# A helical minibinder against a PEP-utilizing enzyme

The target was a PEP-utilizing enzyme from Bacillota, possibly a single domain of it.

Target sequence: MPLTGQGRRNGRILTRPEDGDQLQPGEILVTSTTNIGWTPLFPKAAAIVTDVGAPLSHAAIVARELGIPVVVGCGDATAKLVTGDRIVVDGGQGTVRILEKIRESEDQTES

Starting binder, 69 residues: PSYYEIVLAELEATPGIPESTPLLREMLDEARDMERQAGDSDVAALKLARDIADLPMLIIERRRARAAQ

The two are predicted to dock like this:
């Protein structure tokens, strides 16, 4: 039985692959760019979204081979999303939709 | 034959997404180069190289599972 609908999860915005421990299993990894060093995080993610990237990038190919929905080159995902937003990723259509914004976008950050 | 060469042979022997095998080969080559450049002193780089190289094995498993269904 195929795993479908895996792109409907909380988003996790990361800026560095070294912060990958913050990514919880089943979250959607959202980042501005990716390189080969990000790819070890992909098996844990329910989906991958990047602002920048090409259809044949390491991120796009690895995610597809793992069966994980991926949208690269989204442009503004990290500007529109904060960790905790509920989103839907459709890798076939290349779309990212926000289902529910976390109301206090800074609630997850302590100062 | 190195671990990298064994994994590459397995990648080429299993059907996958078009154009993915050459890219996955590049990933393995980069991981091998990272390992060489790290030598025996850059533990973080060695770990990263290994983590990257482990992905093609997972991908081979996924390819085989799809083919067997």
């Amino acid at each position: 039985m195929p795993l479908t609908g895996q792109g409907r999860r909380n988003g996790r915005i990361l800026t560095r692959p070294e912060d990958g421990d913050q990514l919880q299993p089943g979250e959607i990894l959202v980042t501005s760019t990716t390189n080969i060093g990000w790819t070890p995080l992909f098996p844990k993610a329910a989906a991958i979204v990047t602002d920048v990237g090409a259809p044949l990038s390491h991120a796009a190919i690895v995610a597809r081979e793992l069966g994980i929905p991926v949208v690269v080159g989204c442009g503004d995902a990290t500007a529109k999303l904060v960790t905790g937003d509920r989103i839907v990723v459709d890798g076939g259509q290349g779309t990212v939709r926000i289902l529910e914004k976390i109301r206090e976008s800074e609630d997850q950050t302590e100062s | 034959p190195s671990y990298y060469e064994i994994v590459l042979a397995e990648l080429e022997a299993t059907p996958g997404i078009p154009e993915s095998t050459p890219l996955l080969r590049e990933m393995l080559d980069e991981a091998r180069d990272m390992e060489r450049q790290a030598g025996d002193s850059d533990v973080a780089a060695l770990k990263l190289a290994r983590d990257i190289a482990d992905l093609p094995m997972l991908i081979i498993e996924r390819r085989r599972a799809r083919a067997a269904q």

No binding was measured; every structure and effect described here is a prediction.

The binder lay with its second and third helices against the target. From helix 2, Leu23 met target Ser57, His58 and Ile61, while Met27 met target Ile36, Thr39, His58 and Val62. Helix 3 laid Ile52, Leu55, Leu58 and Ile59 along a largely nonpolar strip running from target Ile36 past Pro40 and Pro43 to Leu66. Target Glu65 formed salt bridges with binder Arg63 and Arg66, and hydrogen bonds with binder Ser20 and the backbone of Ile17.

Each mutant was compared with the template, the best design up to that point. Replacements always refer to the binder.

## 1. I17T+D51L

I17T+D51L was predicted to be very harmful. In the template, loop residue Ile17 lay against target Arg64 and Glu65, and Asp51 against target Pro40. The mutant could not be placed reliably, leaving the roles of the smaller threonine and the lost charge unresolved.

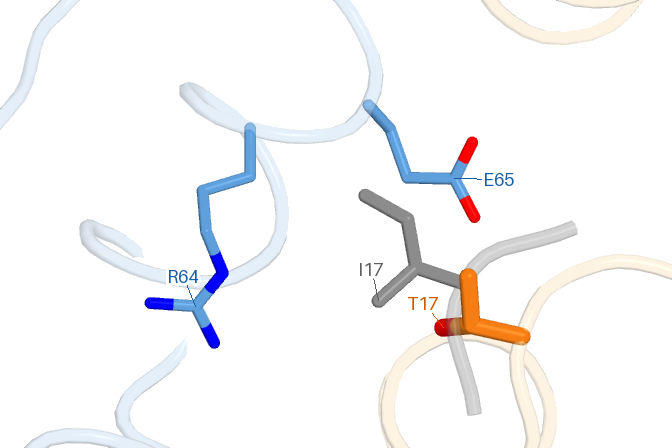
I17T overlaid on the template's pose near target Arg64 and Glu65, with the old side chain gray, the new one orange and target residues blue. Dashes in these pictures mark polar contacts in a single prediction; only those that persist from model to model count as bonds in the text.

## 2. L24Y+E30Q+R66F

Predicted affinity decreased sharply with L24Y+E30Q+R66F, and no dependable binding mode emerged. Leu24 had grazed target Val62, and Glu30 had rested on target Ile36. Phenylalanine could not reproduce the salt bridge from Arg66 to target Glu65, a plausible cost, though any of the three replacements might have contributed.

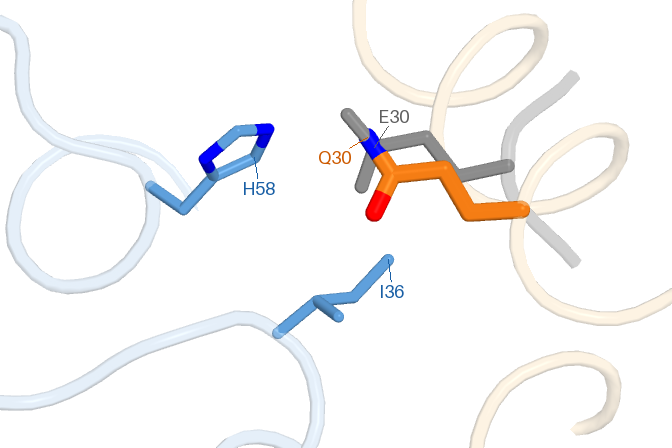
E30Q beside target Ile36 and His58.

## 3. E19Q+E30A

E19Q+E30A was inferior by the score. Gln19 lost the hold of Glu19 on target Leu56, and the short Ala30 scarcely reached target Ile36. Binder Ile17 also left target Arg64 and Glu65. The glutamates may have supplied useful packing through their carbon chains.

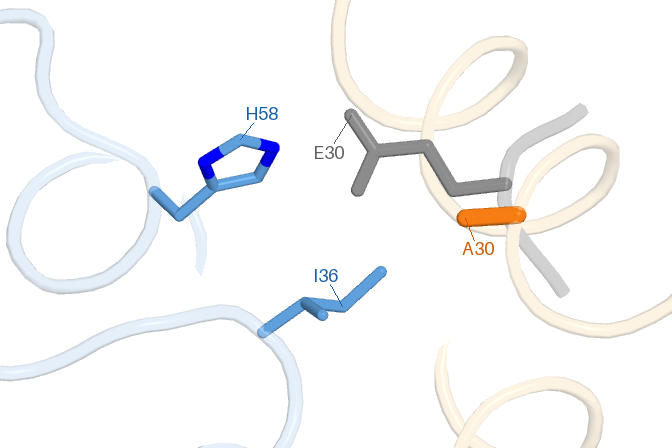
E30A near target Ile36 and His58.

## 4. L23V+G39P

With L23V+G39P, predicted affinity increased, and this mutant became the template. Valine kept target His58 and Ile61 but gave up Ser57, while binder Ser20 and Leu24 gained contact with target Ile61. Loop position 39 had no stable target contact before or after. Proline may have stiffened that loop, but neither replacement was tested alone.

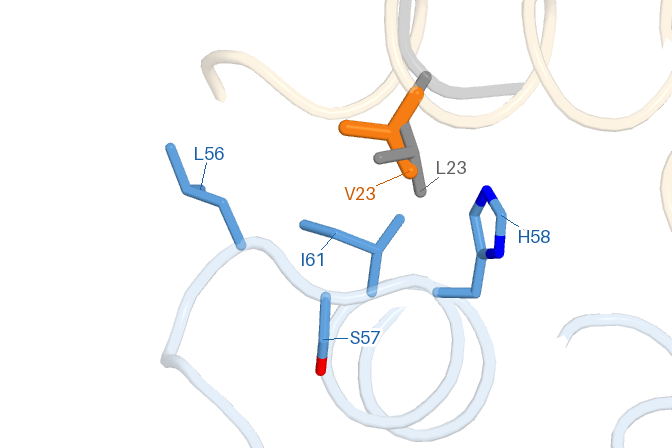
L23V with target Leu56, Ser57, His58 and Ile61.

## 5. G16K+V23H

The pair G16K+V23H was predicted to be harmful. His23 retained target Ile61 but lost His58, and Lys16 made no lasting contact where glycine had brushed target Glu65. Binder Ile17 lost its hydrogen bond to that glutamate. A polar ring may have suited position 23 poorly, or the loop may have needed glycine's flexibility.

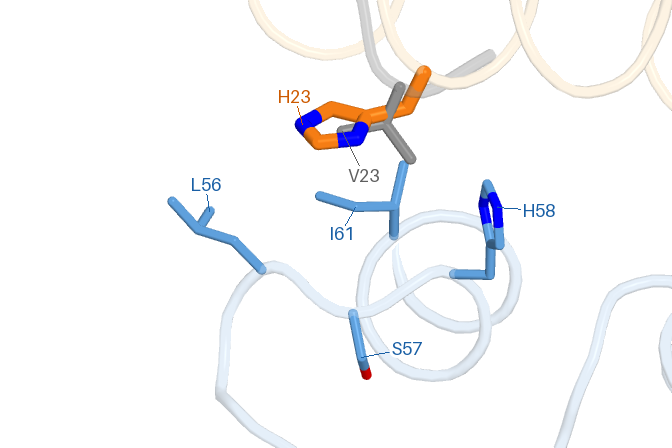
V23H near target His58 and Ile61.

## 6. V23L+M27F

V23L+M27F was far inferior by the score. Leu23 met the same target residues as valine, and Phe27 added target Thr39 to methionine's partners, Ile36, His58 and Val62. Binder Ile17, however, came away from the target. A rigid ring perhaps fitted less well than flexible methionine, despite its wider reach.

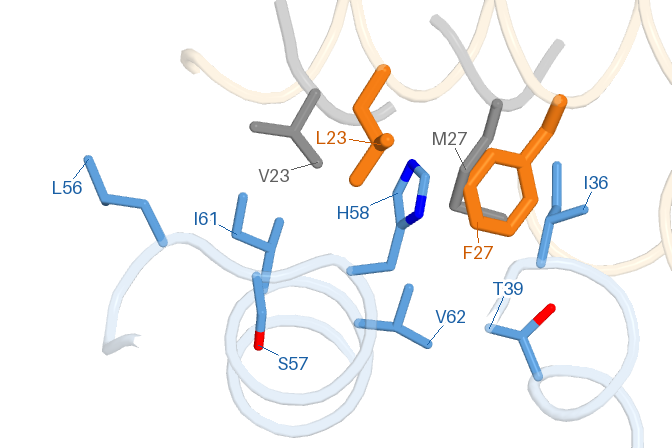
V23L and M27F with target Ile36, Thr39, His58, Ile61 and Val62.

## 7. M27F+I59V

M27F+I59V brought a large decrease in predicted affinity, with no trustworthy pose. Valine shortened a helix 3 side chain that had rested on target Glu65 and Leu66. Phe27 had now appeared in two severe losses, which cast suspicion on it without isolating its effect.

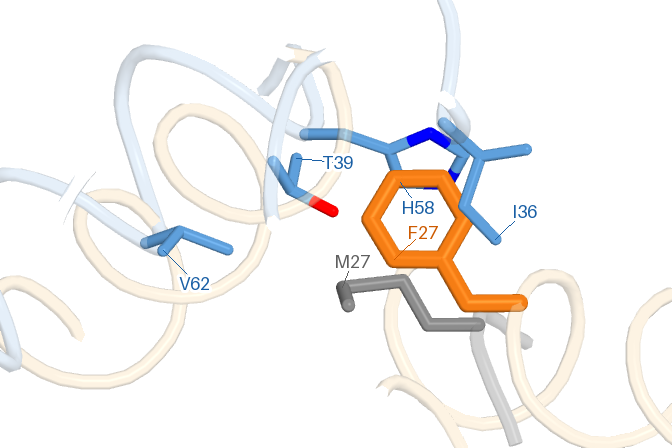
M27F overlaid on the template's pose near target Ile36, Thr39, His58 and Val62.

## 8. I17Q+R62Y

The replacements I17Q+R62Y were predicted to be strongly harmful, and the mutant's placement was uncertain. Ile17 had packed against target Arg64 and Glu65, while Arg62 had hydrogen-bonded to the backbone of target Leu66. Either a polar residue in the loop or a stiff ring in the helix could have disturbed this edge.

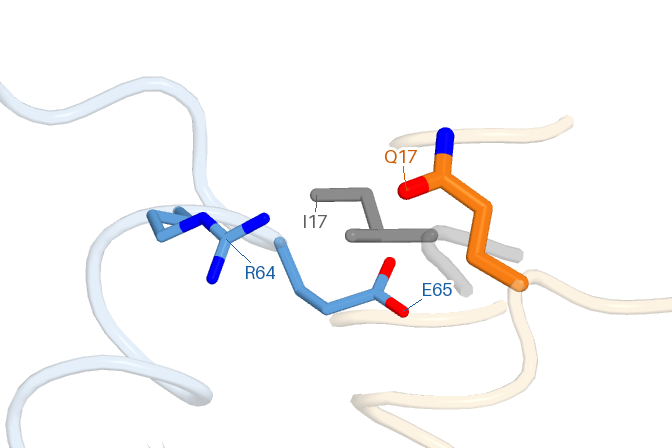
I17Q overlaid on the template's pose beside target Arg64 and Glu65.

## 9. V23Q+R64K

Predicted affinity decreased for V23Q+R64K. Like histidine before it, Gln23 kept target Ile61 but lost His58, suggesting a preference for nonpolar side chains here. Binder position 64 had no steady partner in either form. Elsewhere, binder Leu48 gained target Gly37 and Pro40, and Arg62 bonded to the backbone of target Pro43, but Ile17 lost its contacts.

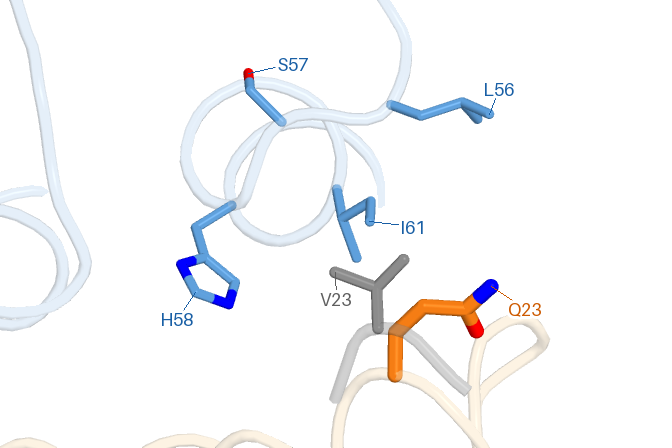
V23Q near target His58 and Ile61.

## 10. L48I+L55K

By the score, L48I+L55K was much inferior, and it yielded no reliable complex. Leu48 had only skimmed target Gly37 and Pro40, whereas Leu55 had sat against target Thr39, Pro40 and Pro43. Placing a charge on this largely nonpolar patch was the likelier cause.

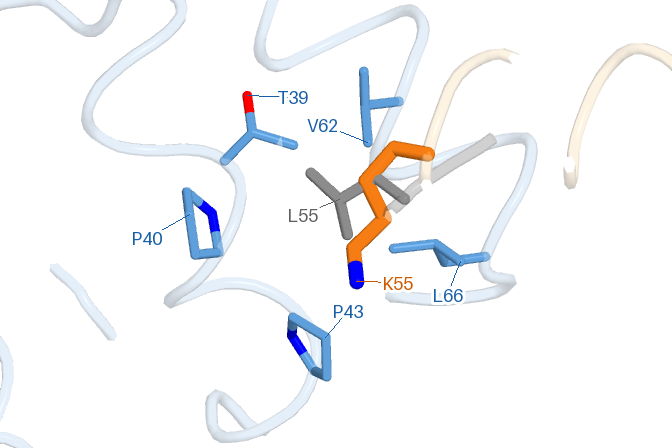
L55K among target Thr39, Pro40, Pro43, Val62 and Leu66.

## 11. V23L+E35D+P56V

V23L+E35D+P56V was predicted to be helpful and was adopted as the template. The restored Leu23 met target His58 and Ile61, as valine had, and binder positions 35 and 56 stayed clear of the target. Binder Met27, Leu48 and Leu55 gained target Thr39, Gly37 and Leu66 respectively, while Ser20, Leu24 and Ile52 each lost a partner. Removing a proline may have regularized helix 3, although the credit could not be divided.

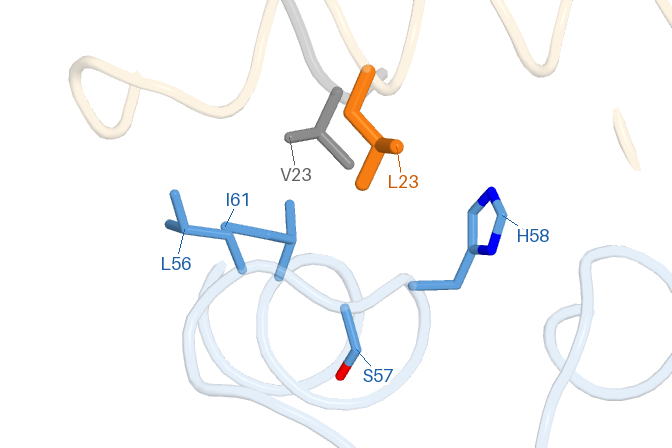
V23L near target His58 and Ile61.

## 12. L23I+R63Y

Predicted affinity decreased greatly with L23I+R63Y. Isoleucine preserved the contacts with target His58 and Ile61, but Tyr63 made none in place of the salt bridge to target Glu65. Binder Ile17 also disengaged, though Ile52 and Ile59 gained packing. The missing charge pair offered the simplest explanation.

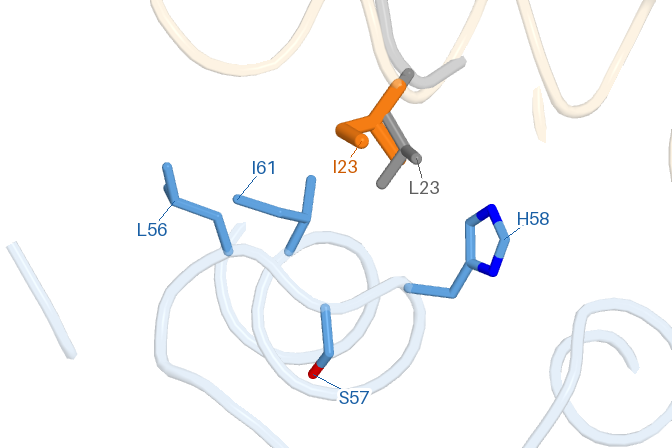
L23I near target His58 and Ile61.

## 13. L23M+M27Q

The mutant L23M+M27Q was inferior by the score. Met23 kept leucine's partners, whereas Gln27 held target Ile36 and His58 but lost Thr39 and Val62. An amide, although similar to methionine in length, was probably a poorer match for those methyl-bearing side chains.

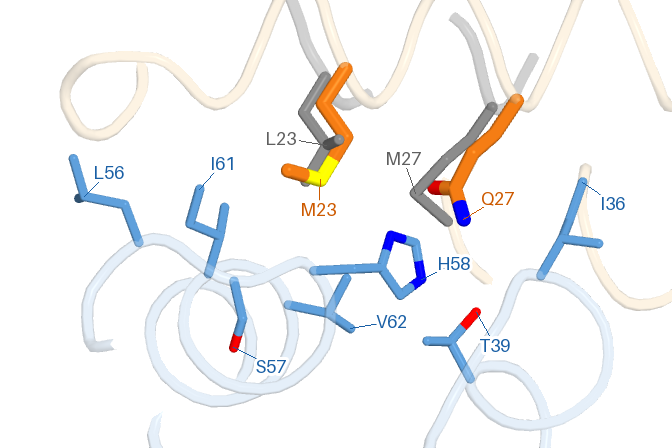
L23M and M27Q with target Ile36, Thr39, His58, Ile61 and Val62.

## 14. P22A+L55V

P22A+L55V increased predicted affinity and was carried forward as the template. Val55 kept target Thr39 and Pro43 but no longer reached Val62 or Leu66, and binder Ile52 regained target Pro40. Position 22 remained off the interface. The smaller valine may have let helix 3 settle, or alanine may have steadied helix 2. Binder Ile17 lost its contacts here too, so they were evidently dispensable in this design.

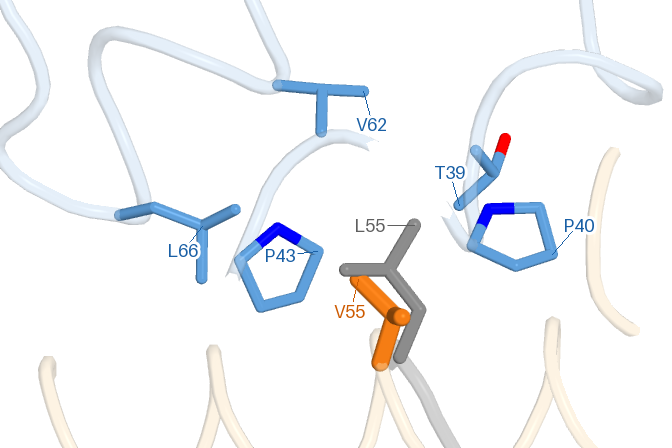
L55V among target Thr39, Pro40, Pro43, Val62 and Leu66.

## 15. E30Y+R63K

E30Y+R63K was predicted to be highly harmful. Yet Tyr30 still rested on target Ile36, Lys63 preserved the salt bridge to target Glu65, and binder Ser20 and Leu23 gained interactions. The contacts did not account for the loss.

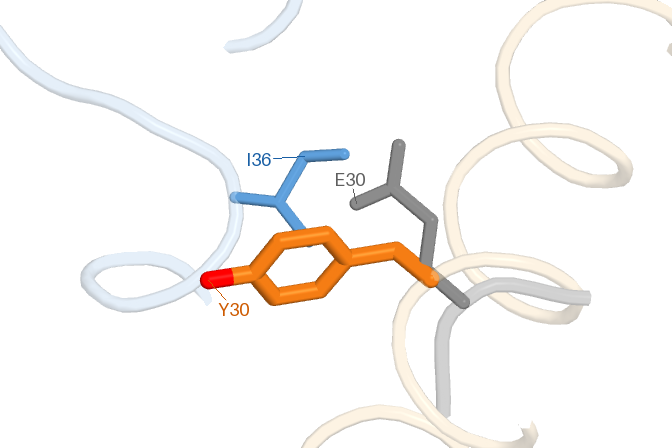
E30Y beside target Ile36.

## 16. V55L+R63I

A steep decrease in predicted affinity followed V55L+R63I. Leu55 reached target Leu66 again, but Ile63 only grazed target Glu65 and could form no salt bridge. A new one between binder Glu19 and target Arg64, and a hydrogen bond from binder Ser20 to target Glu65, apparently did not compensate.

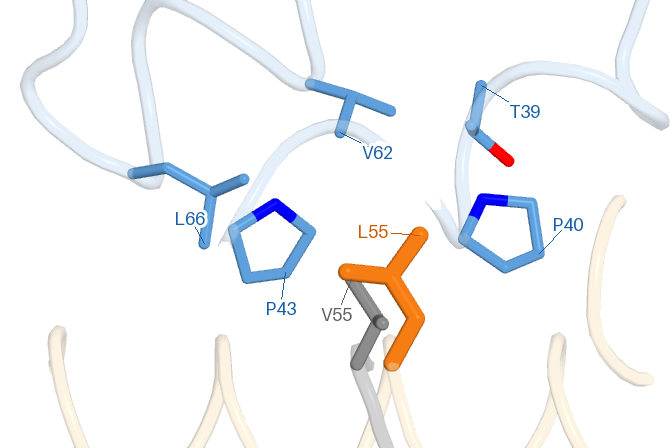
V55L with target Thr39, Pro43, Val62 and Leu66.

## 17. E30V+R62N

E30V+R62N was predicted to be harmless, scoring about level with the template, which was retained. Val30 maintained the packing on target Ile36, and Asn62 hydrogen-bonded to the backbone of target Glu65 instead of Leu66. Each residue seemed to preserve its predecessor's role without its charge.

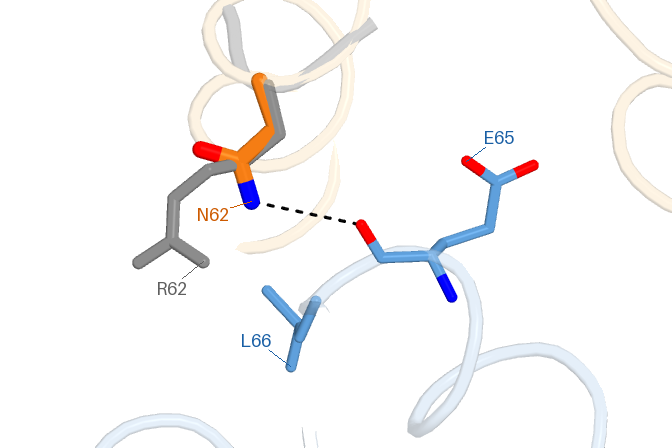
R62N beside target Glu65 and Leu66.

## 18. D35E+V55L

D35E+V55L was markedly inferior by the score. Binder position 35 still had no steady partner. Leu55 added target Val62 and Leu66, and binder Leu23 and Met27 gained target His58, but Ile52 lost target Pro40. Both returns to leucine had thus accompanied large losses, suggesting that valine fitted this template better, although neither was made alone.

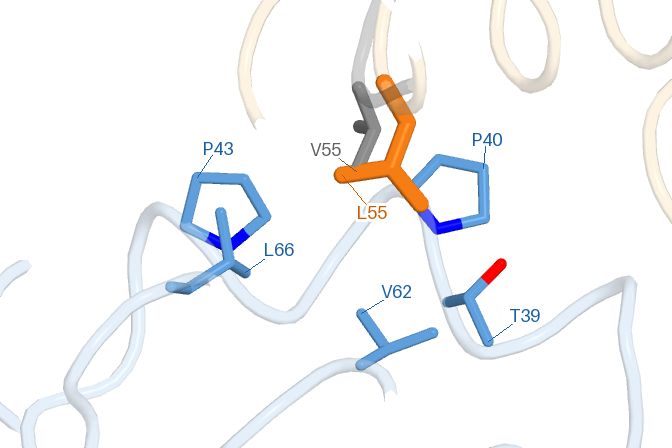
V55L among target Thr39, Pro40, Pro43, Val62 and Leu66.

## What the predictions favored

The best design was mutant 14, which carried P22A+E35D+G39P+L55V+P56V. It was far superior to the start by the score, and its interface was modelled with confidence.

Final sequence: PSYYEIVLAELEATPGIPESTALLREMLDEARDMDRQAPDSDVAALKLARDIADVVMLIIERRRARAAQ

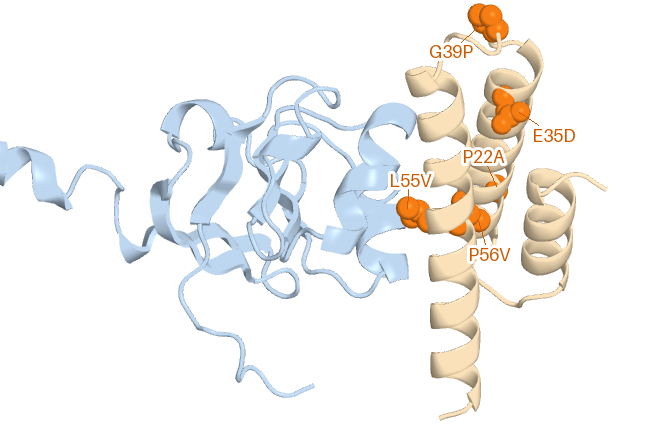
The final complex, with the target pale blue, the binder pale orange and side chains that differ from the start as orange spheres.

Four of the five retained replacements lay off the interface. Two removed helical prolines and one put proline in a loop, hinting that the binder's own shape mattered.

At the interface, the predictions favored aliphatic side chains of moderate size: leucine or valine at binder position 23 against target Ile61, methionine at 27 against target Ile36, Thr39 and Val62, and valine at 55 against target Thr39 and Pro43. Binder Leu48, Ile52, Leu58 and Ile59 completed the cover from target Gly37 and Pro40 to Leu66. Target Glu65 was best served by binder Arg63 and Arg66, with a backbone hydrogen-bond donor nearby at 62. Position 30 accepted glutamate or valine against target Ile36.

With the caution that replacements were always tested in combination, the predictions argued against polar residues at 23 and 27, a charge at 55, aromatic rings at 27 or 30, and exchanging either arginine that paired with target Glu65.